# Redesigning a minibinder against phosphate acetyltransferase

The target, a phosphate acetyltransferase from Alphaproteobacteria, possibly a single domain of it: MSTQEIMKYADIDVGFQFPGPTVPVSREMIAEFAAASFDHNPLHWDNEYMEKTRFAGGKQFEDVIGHGLMTYSLMTRAMTDWLWPDMGEHRRLETRFRKPIYPGDEITIQGEVVDKRETAKGKWLVCNITAKNQRGETVATGDGLAEVLA

The starting minibinder, 85 residues long: SKKKKLMELMQKAFKILKKYMKVIQSDDDESTIVQDTEDDPEDRDELLEIAKKFLIIAFGLSEKEAKKKLSPNLYFLLYFFYSFN

Backbone model:
């Protein structure tokens, strides 16, 4: 644990899986993120608004919802923790939000290398990243790109 | 207070970070594309200074210790925000 061998580009196989964090989501966390990011959309704090509002397709949420950037941040951590500083660096992440995150949820991130690309500009890993709640539902998916520097 | 100082640092960081995040919204999807920090070295330097101050205040690190944990990746600051939840 105190020593982890540096993997080189050639040592990383397609299918390699790397774990991300598992984090509980609370109303307090959602409120603090809103304050930090200046995102005061009532989706994240106003229960009455959520009860009265019908969204596209007649959808209604069970509660206020977490911020997409919260989940994005956890995916960024998953990309960074196993690469930085010795092996590589996160270069790009595109995240799609599949289901809302509610107060009381627990979100677990998991990543997988799905392709390797070598170009004139460098050596690249294409990663799929999933965020799942405590019910096993996929709440977000990420398409990531990392550069291997080792 | 400690929490107030950390919140102010986070707010400063988010104002900068939003320049580098493109959010594409759809009925059921939201996508975020984050660019490399190399596009504006002044913003990168400011984010790294904010991240250093955050690490010192949040974790009680020395300046030397905080510098060792710094990353050129702007998104590490979001990671540290979650460390207090």
């Amino acid at each position: 644990m105190s020593t982890q061998e540096i993997m080189k580009y050639a040592d990383i196989d397609v299918g390699f899986q790397f774990p991300g964090p598992t984090v509980p989501v609370s109303r307090e966390m959602i409120a603090e993120f809103a304050a930090a990011s200046f995102d005061h959309n009532p989706l994240h704090w106003d229960n009455e608004y959520m009860e009265k509002t019908r969204f596209a397709g007649g959808k209604q949420f069970e509660d206020v919802i977490g911020h997409g950037l919260m989940t994005y941040s956890l995916m960024t951590r998953a990309m960074t923790d196993w690469l930085w500083p010795d092996m590589g660096e996160h270069r790009r992440l595109e995240t799609r939000f599949r289901k809302p995150i509610y107060p009381g949820d627990e979100i677990t991130i998991q990543g997988e290398v799905v392709d390797k690309r070598e170009t004139a500009k460098g050596k690249w890993l294409v990663c799929n990243i999933t965020a799942k709640n405590q019910r096993g539902e996929t709440v977000a998916t990420g398409d990531g790109l990392a550069e291997v520097l080792a | 207070s400690k929490k107030k100082k950390l919140m102010e640092l986070m707010q400063k960081a988010f104002k900068i970070l939003k320049k580098y995040m493109k959010v594409i919204q759809s009925d059921d999807d939201e996508s975020t594309i984050v660019q490399d920090t190399e596009d504006d070295p002044e913003d990168r330097d400011e984010l790294l200074e904010i991240a250093k101050k955050f690490l010192i205040i949040a974790f009680g690190l020395s300046e030397k210790e905080a510098k060792k944990k710094l990353s050129p990746n702007l998104y590490f600051l979001l990671y540290f925000f979650y460390s207090f939840n």

Let's begin with the site. The binder's first helix lay along target residues Glu32 to Phe38. Its fourth helix faced a largely hydrophobic patch around target Met29, Phe33, Met70 and Leu74, with Arg77 nearby, and the loop leading into that helix rested on target Trp84. Beside these ran a target strand, from Glu89 to Phe97.

Nothing was measured in a lab: every structure and every effect you will see was computed. Each mutant was made from the incumbent, the best design so far, and its changes were kept only if it ranked higher.

## Pro72Val + Phe81Asn

Benchmarked against the incumbent, our starting design, this mutant ranked lower for predicted binding. Binder Pro72 had rested on target Trp84 and Glu89, and binder Phe81, in the fourth helix, on target Phe33. Valine found no lasting partner, asparagine only grazed target Arg77, and the binder shifted. Its Phe80 reached target Met29 and Phe33, apparently without making up the loss.

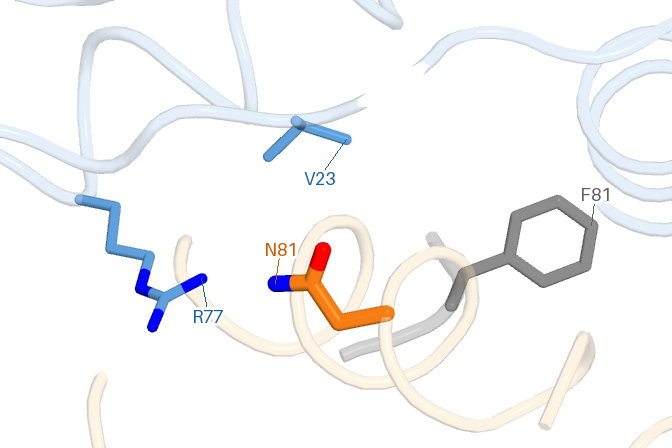
Phe81Asn near target Val23 and Arg77, with the old binder overlaid on the new pose, the old side chain gray, the new one orange and target residues blue. Throughout, dashed lines are the polar contacts of just the one model drawn; the description keeps to bonds found in a majority of the models.

## Lys3Val + Phe81Lys

The computed verdict for binding was impairment. Binder Lys3, in the first helix, had formed a salt bridge with target Glu32, which valine cannot do. Lysine at 81 left target Phe33 without finding another partner. We lost a charge pair and an aromatic contact together, so either could be responsible.

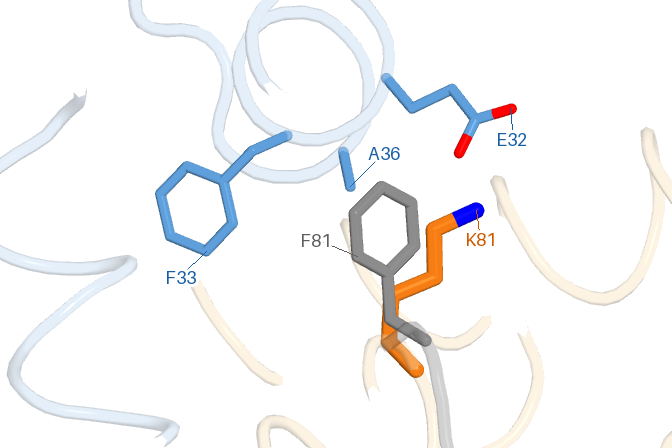
Phe81Lys with target Glu32, Phe33 and Ala36.

## Gln11Met + Lys18His

Under these first-helix changes, the modelled interface became weaker. Histidine preserved binder Lys18's hydrogen bond to the backbone of target Ser37. Methionine still lay against target Ala36 and Phe38, but lacked the glutamine amide that had bonded to the backbone of Ala35. That missing bond is a plausible cause.

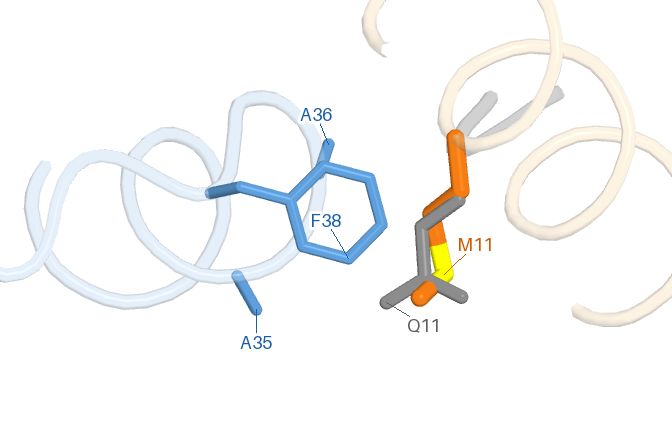
Gln11Met with target Ala35, Ala36 and Phe38.

## Gln11Trp + Phe14Val + Lys18Tyr

Next to the incumbent, this mutant was predicted to bind worse. It could not be placed reliably, so we can reason only from what was removed: the hydrogen bonds of binder Gln11 and Lys18, and the Phe14 ring that had covered target Phe33, Ala36 and Ser37.

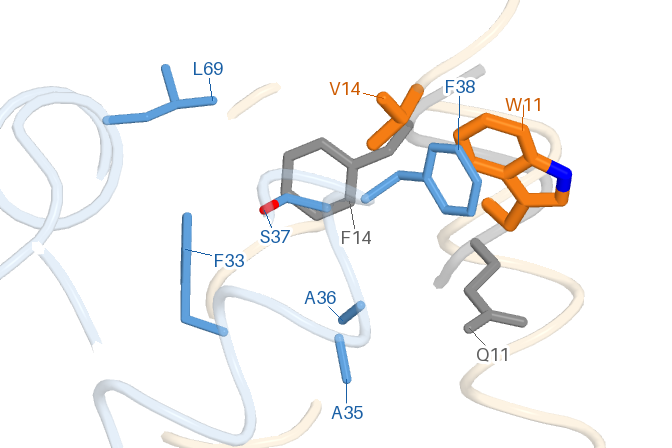
Gln11Trp and Phe14Val with target Phe33, Ala35, Ala36, Ser37, Phe38 and Leu69.

## Asp29Asn + Phe76Leu

This pair ranked about equally with the incumbent for predicted binding. In a binder loop, Asn29 touched target Ala56, where aspartate had been unengaged. In the fourth helix, position 76 traded target Trp84 for Thr80, suggesting that an aromatic ring was dispensable there. Neither change was kept.

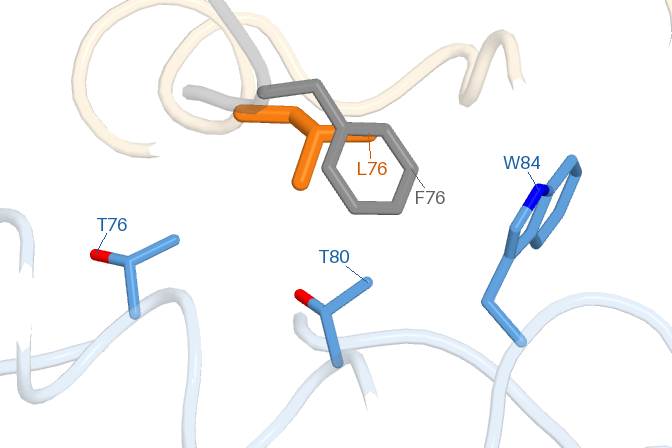
Phe76Leu with target Thr76, Thr80 and Trp84.

## Gln11Phe + Lys18Ala + Asp27Tyr

Here the predicted verdict was impaired binding, and no trustworthy pose emerged. Binder Asp27, in a loop, had no regular contact to lose. But neither phenylalanine at 11 nor alanine at 18 can offer a side-chain hydrogen bond to the target backbone, which may have loosened the first helix.

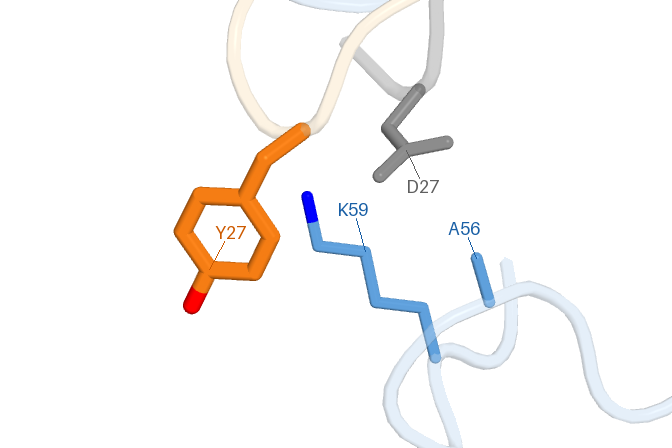
Asp27Tyr with target Ala56 and Lys59.

## Gln11Val + Phe14His + Asn85Phe

With these changes, the computed interface became far weaker, and its geometry was uncertain. The binder's terminal Asn85 had only brushed target Glu32. The likelier trouble lay in the first helix, where valine removed an amide and histidine put a smaller, more polar ring in a position that had faced target Phe33 and Ala36.

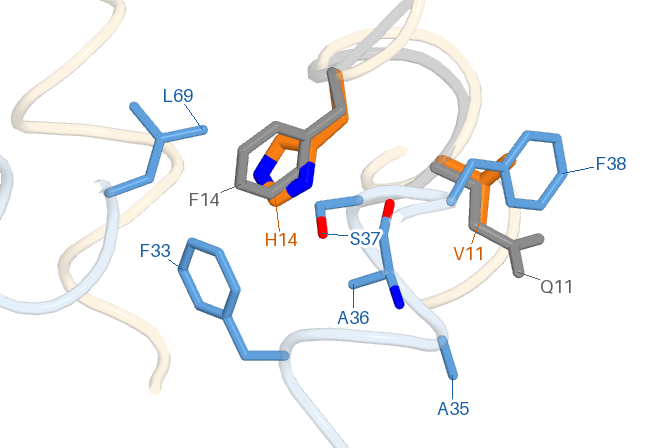
Phe14His and Gln11Val with target Phe33, Ala35, Ala36, Ser37, Phe38 and Leu69.

## Ser31Asp + Tyr82Met

This mutant was predicted to bind better than the incumbent, and replaced it. In the binder's second strand, Ser31 had skimmed the target strand, whereas Asp31 made a backbone-to-backbone hydrogen bond with target Phe97. In the fourth helix, Met82 kept tyrosine's contacts with target Met29, Met70 and Leu74 and exchanged Ser73 for Phe33. A flexible, nonpolar chain plausibly suited that greasy patch, though we cannot divide the credit. Binder Asn85 also gained a hydrogen bond to target Glu32.

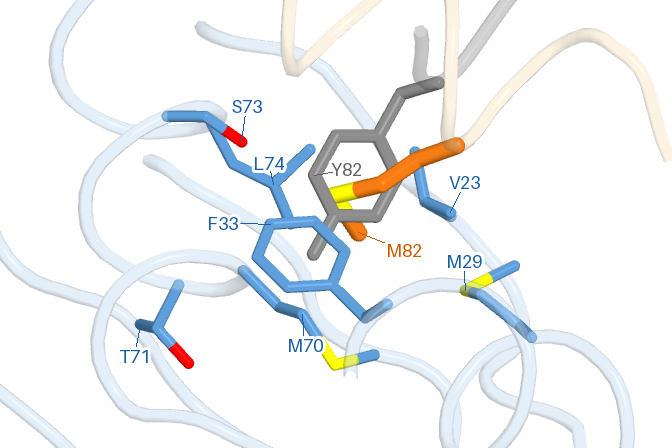
Tyr82Met among target Met29, Phe33, Met70, Ser73 and Leu74.

## Val34Thr + Ser71Lys

Benchmarked against the new incumbent, this mutant ranked lower for predicted binding. Threonine, in the second strand, sat against target Glu94 just as valine had. Lysine leaned on target Trp84 more than serine had, but its loop neighbours let go: binder Leu70 lost a backbone hydrogen bond to Trp84, and Pro72 left target Trp84 and Glu89. Disturbance of that loop seems the likelier explanation.

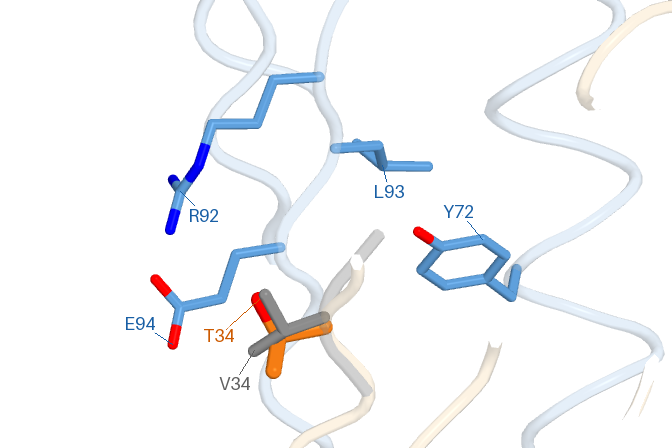
Val34Thr with target Tyr72, Arg92, Leu93 and Glu94.

## Pro72Glu + Phe80Pro

The computed verdict was severe impairment. Glutamate at binder position 72 scarcely reached target Trp84 and lost proline's contact with Glu89. Binder Phe80 had only grazed target Arg77, but proline lacks the backbone NH that a helix needs. It may have distorted the fourth helix, since neighbouring Phe81 came off target Phe33.

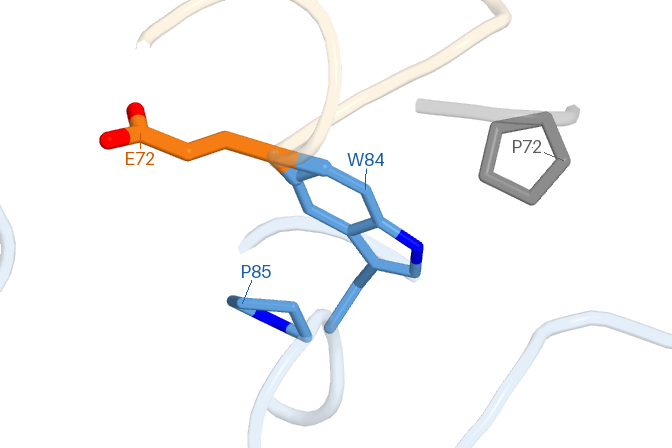
Pro72Glu near target Trp84 and Pro85, with the old binder overlaid on the new pose.

## Phe14Asn + Pro72Phe

Under this pair, the predicted interface became much weaker, with no dependable placement to inspect. Small, polar asparagine is a poor substitute for a ring against target Phe33 and Ala36. Phenylalanine at 72 removed proline's rigidity from the loop beside target Trp84. Both could have mattered.

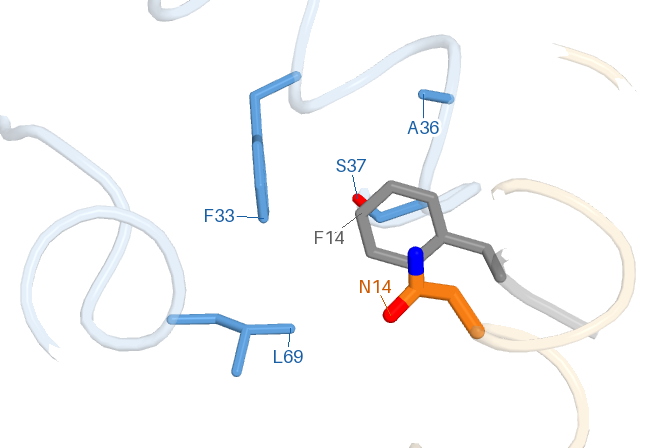
Phe14Asn with target Phe33, Ala36, Ser37 and Leu69.

## Lys3Arg + Tyr75Phe + Phe76Leu

Next to the incumbent, this mutant bound better in the prediction, and all its changes were carried forward. Binder Phe75 stayed against target Tyr72 without the hydroxyl. Leu76 settled on target Arg77, which phenylalanine had only brushed, and binder Tyr79 gained target Ser73. Arg3, meanwhile, hardly touched target Glu32, although lysine had paired with both Glu28 and Glu32. The contacts therefore hint at a better-seated fourth helix, without singling out a change.

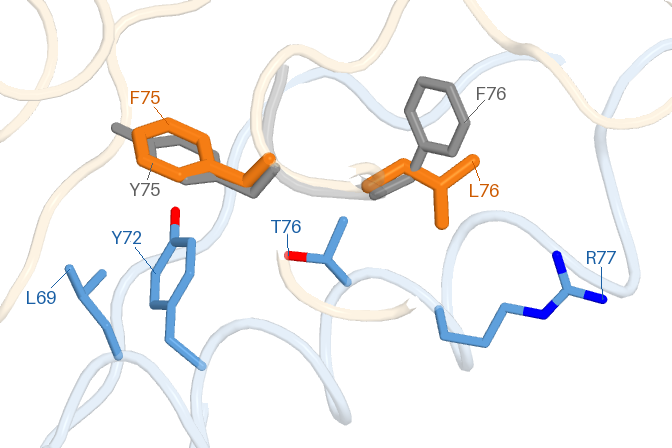
Tyr75Phe and Phe76Leu with target Leu69, Tyr72, Thr76 and Arg77.

## Met10Phe + Glu30Leu + Gln35Lys

This mutant ranked far below the incumbent for predicted binding. Phe10 lay more fully on target Ala36 than methionine had, but the binder shifted and its Phe14 left that residue. Leu30 gave up glutamate's salt bridge to target Arg98. Lys35 lost glutamine's hydrogen bonds to target Tyr72 and its backbone pairing with Leu93. The binder's second strand had probably lost an important attachment.

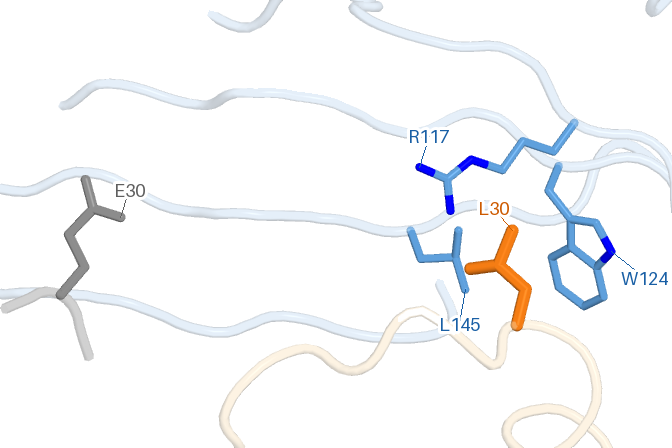
Glu30Leu near target Arg117, Trp124 and Leu145, with the old binder overlaid on the new pose.

## Asp28Asn + Phe75His

The predicted verdict was a large impairment. Binder loop position 28 stayed clear of the target in both forms. His75 kept target Tyr72 and added Thr76, while binder Leu78 lost target Leu69. Histidine may be too polar here, but these modest differences hardly explain so large a drop.

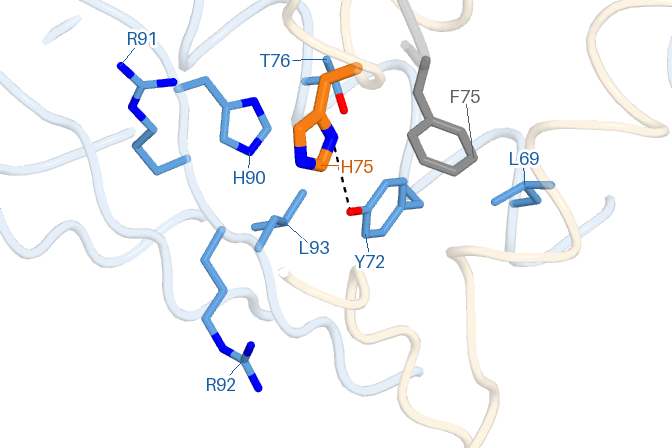
Phe75His with target Leu69, Tyr72, Thr76, His90 and Arg92.

## Tyr79Phe + Met82Arg

Under these fourth-helix changes, the modelled interface became far weaker. Arginine abandoned methionine's hydrophobic patch and ended up near target Arg77, placing positive charge beside positive charge. Phe79 retained none of tyrosine's contacts with target Pro21, Ser73, Leu74 and Arg77. I would suspect the arginine first, although the missing hydroxyl was never tested alone.

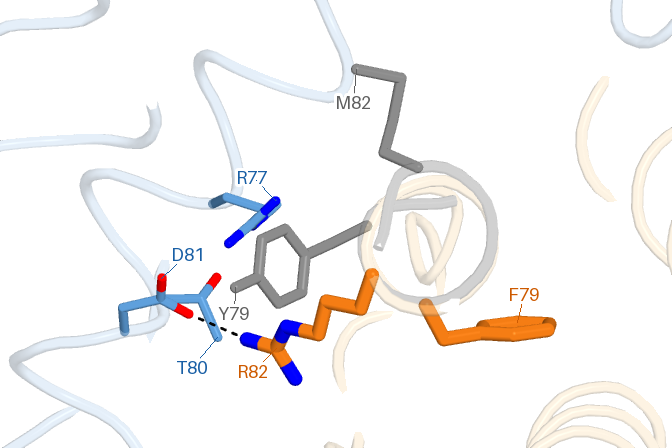
Met82Arg and Tyr79Phe near target Arg77, Thr80 and Asp81, with the old binder overlaid on the new pose.

## Asp28Pro + Pro72Val

This mutant was expected to bind far worse than the incumbent. The binder moved, and its previously unengaged position 28 met target Leu43, Phe55, Phe61 and Ile65. But Val72 only skimmed target Glu89 and Arg91, and binder Leu70 lost its backbone bond to target Trp84. Notice that fresh hydrophobic contacts did not guarantee a better prediction.

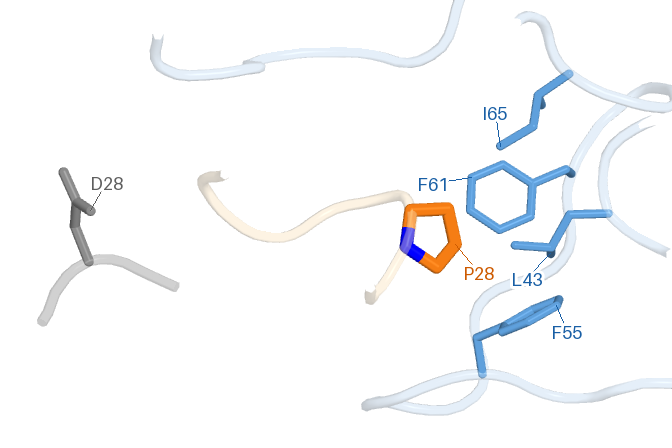
Asp28Pro with target Leu43, Phe55, Phe61 and Ile65, with the old binder overlaid on the new pose.

## Ile24Lys + Val34Thr

Benchmarked against the incumbent, this mutant ranked higher for predicted binding and took its place. Position 24, in the binder's first strand, had no lasting target contact before or after, and Thr34 again lay on target Glu94. Elsewhere, binder Asp27 gained target Ala56, and binder Ile33 gained target Gly68. Any benefit seems indirect. Recall that Val34Thr ranked lower alongside Ser71Lys, which casts further suspicion on that lysine.

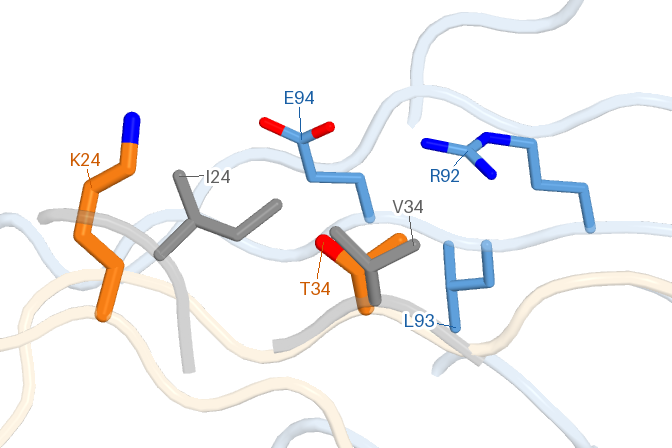
Val34Thr and Ile24Lys, shown with target Arg92, Leu93 and Glu94.

## Glu8Lys + Thr37Ser

The computed verdict was essentially no change, so the incumbent stayed. Position 8, in the first helix, engaged the target with neither charge. In a binder loop, the smaller Ser37 lost threonine's packing on target Arg92 and just grazed Arg91. Binder Glu30 gained a salt bridge to target Arg98 while Asp27 left target Ala56, so gains and losses may have cancelled.

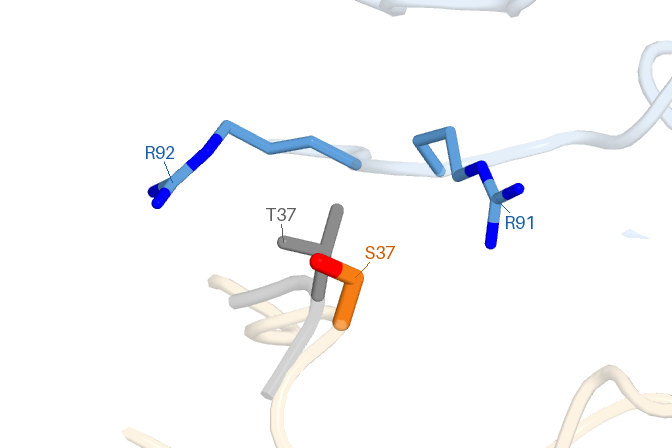
Thr37Ser with target Arg91 and Arg92.

## Lys69Leu + Ser71Lys

With this pair, the predicted interface became much weaker. Position 69, in the third helix, had no regular target contact either way. Lys71 stayed on target Trp84 and added a salt bridge to Asp81. Yet binder Leu70 again lost its backbone bond to Trp84, and binder Asn73 switched its hydrogen bonding from target His90 to Thr76. Both Ser71Lys mutants thus suggest that a long side chain unsettles this loop.

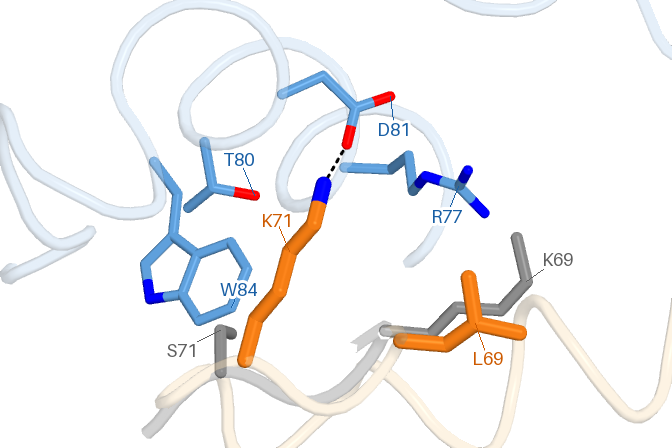
Ser71Lys and Lys69Leu with target Arg77, Thr80, Asp81 and Trp84.

## The final design

The best design overall was the Ile24Lys + Val34Thr mutant: SKRKKLMELMQKAFKILKKYMKVKQSDDDEDTITQDTEDDPEDRDELLEIAKKFLIIAFGLSEKEAKKKLSPNLFLLLYFFMSFN

It carried Lys3Arg + Ile24Lys + Ser31Asp + Val34Thr + Tyr75Phe + Phe76Leu + Tyr82Met. It ranked far above the start for predicted binding, and its interface was modelled with confidence.

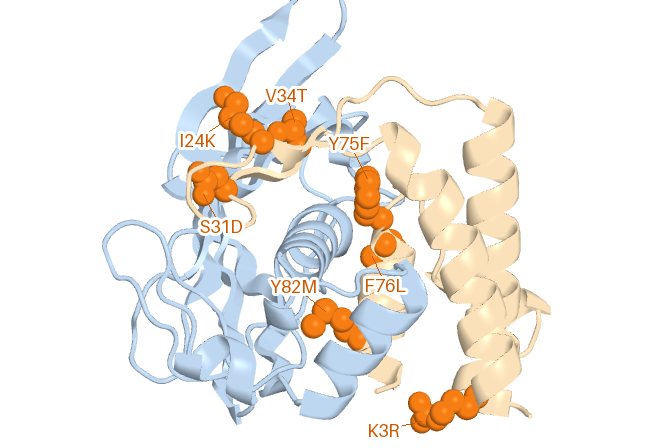
The whole final complex, with the target pale blue, the binder pale orange and side chains that differ from the start as orange spheres.

## What this target wants from a binder

These are the predictions' preferences, all inferred from changes made in groups.

On the first helix, they favored Gln11 bonding to the backbone of target Ala35, and Phe14 covering target Phe33, Ala36 and Leu69. Position 3 suited a positive charge, with Arg3 finally pairing with target Glu32.

Along the target strand, they favored backbone pairing, from binder Asp31, Ile33 and Gln35 to target Phe97, Thr95 and Leu93, respectively.

Beside target Trp84, they favored a compact loop, with small Ser71 and rigid Pro72, leaving binder Leu70 bonded to Trp84 and Asn73 to target His90.

On the fourth helix, they favored largely hydrophobic side chains: Phe75 on target Tyr72, Leu76 and Tyr79 against target Arg77, Phe81 on target Phe33, and Met82 among target Met29, Phe33, Met70 and Leu74.

The predictions argued against replacing binder Gln11, Phe14 or Pro72, putting polar or charged residues at 81, arginine at 82 or lysine at 71, and introducing proline into the fourth helix. Above all, they gave little reward for a new contact that came at the cost of these established ones.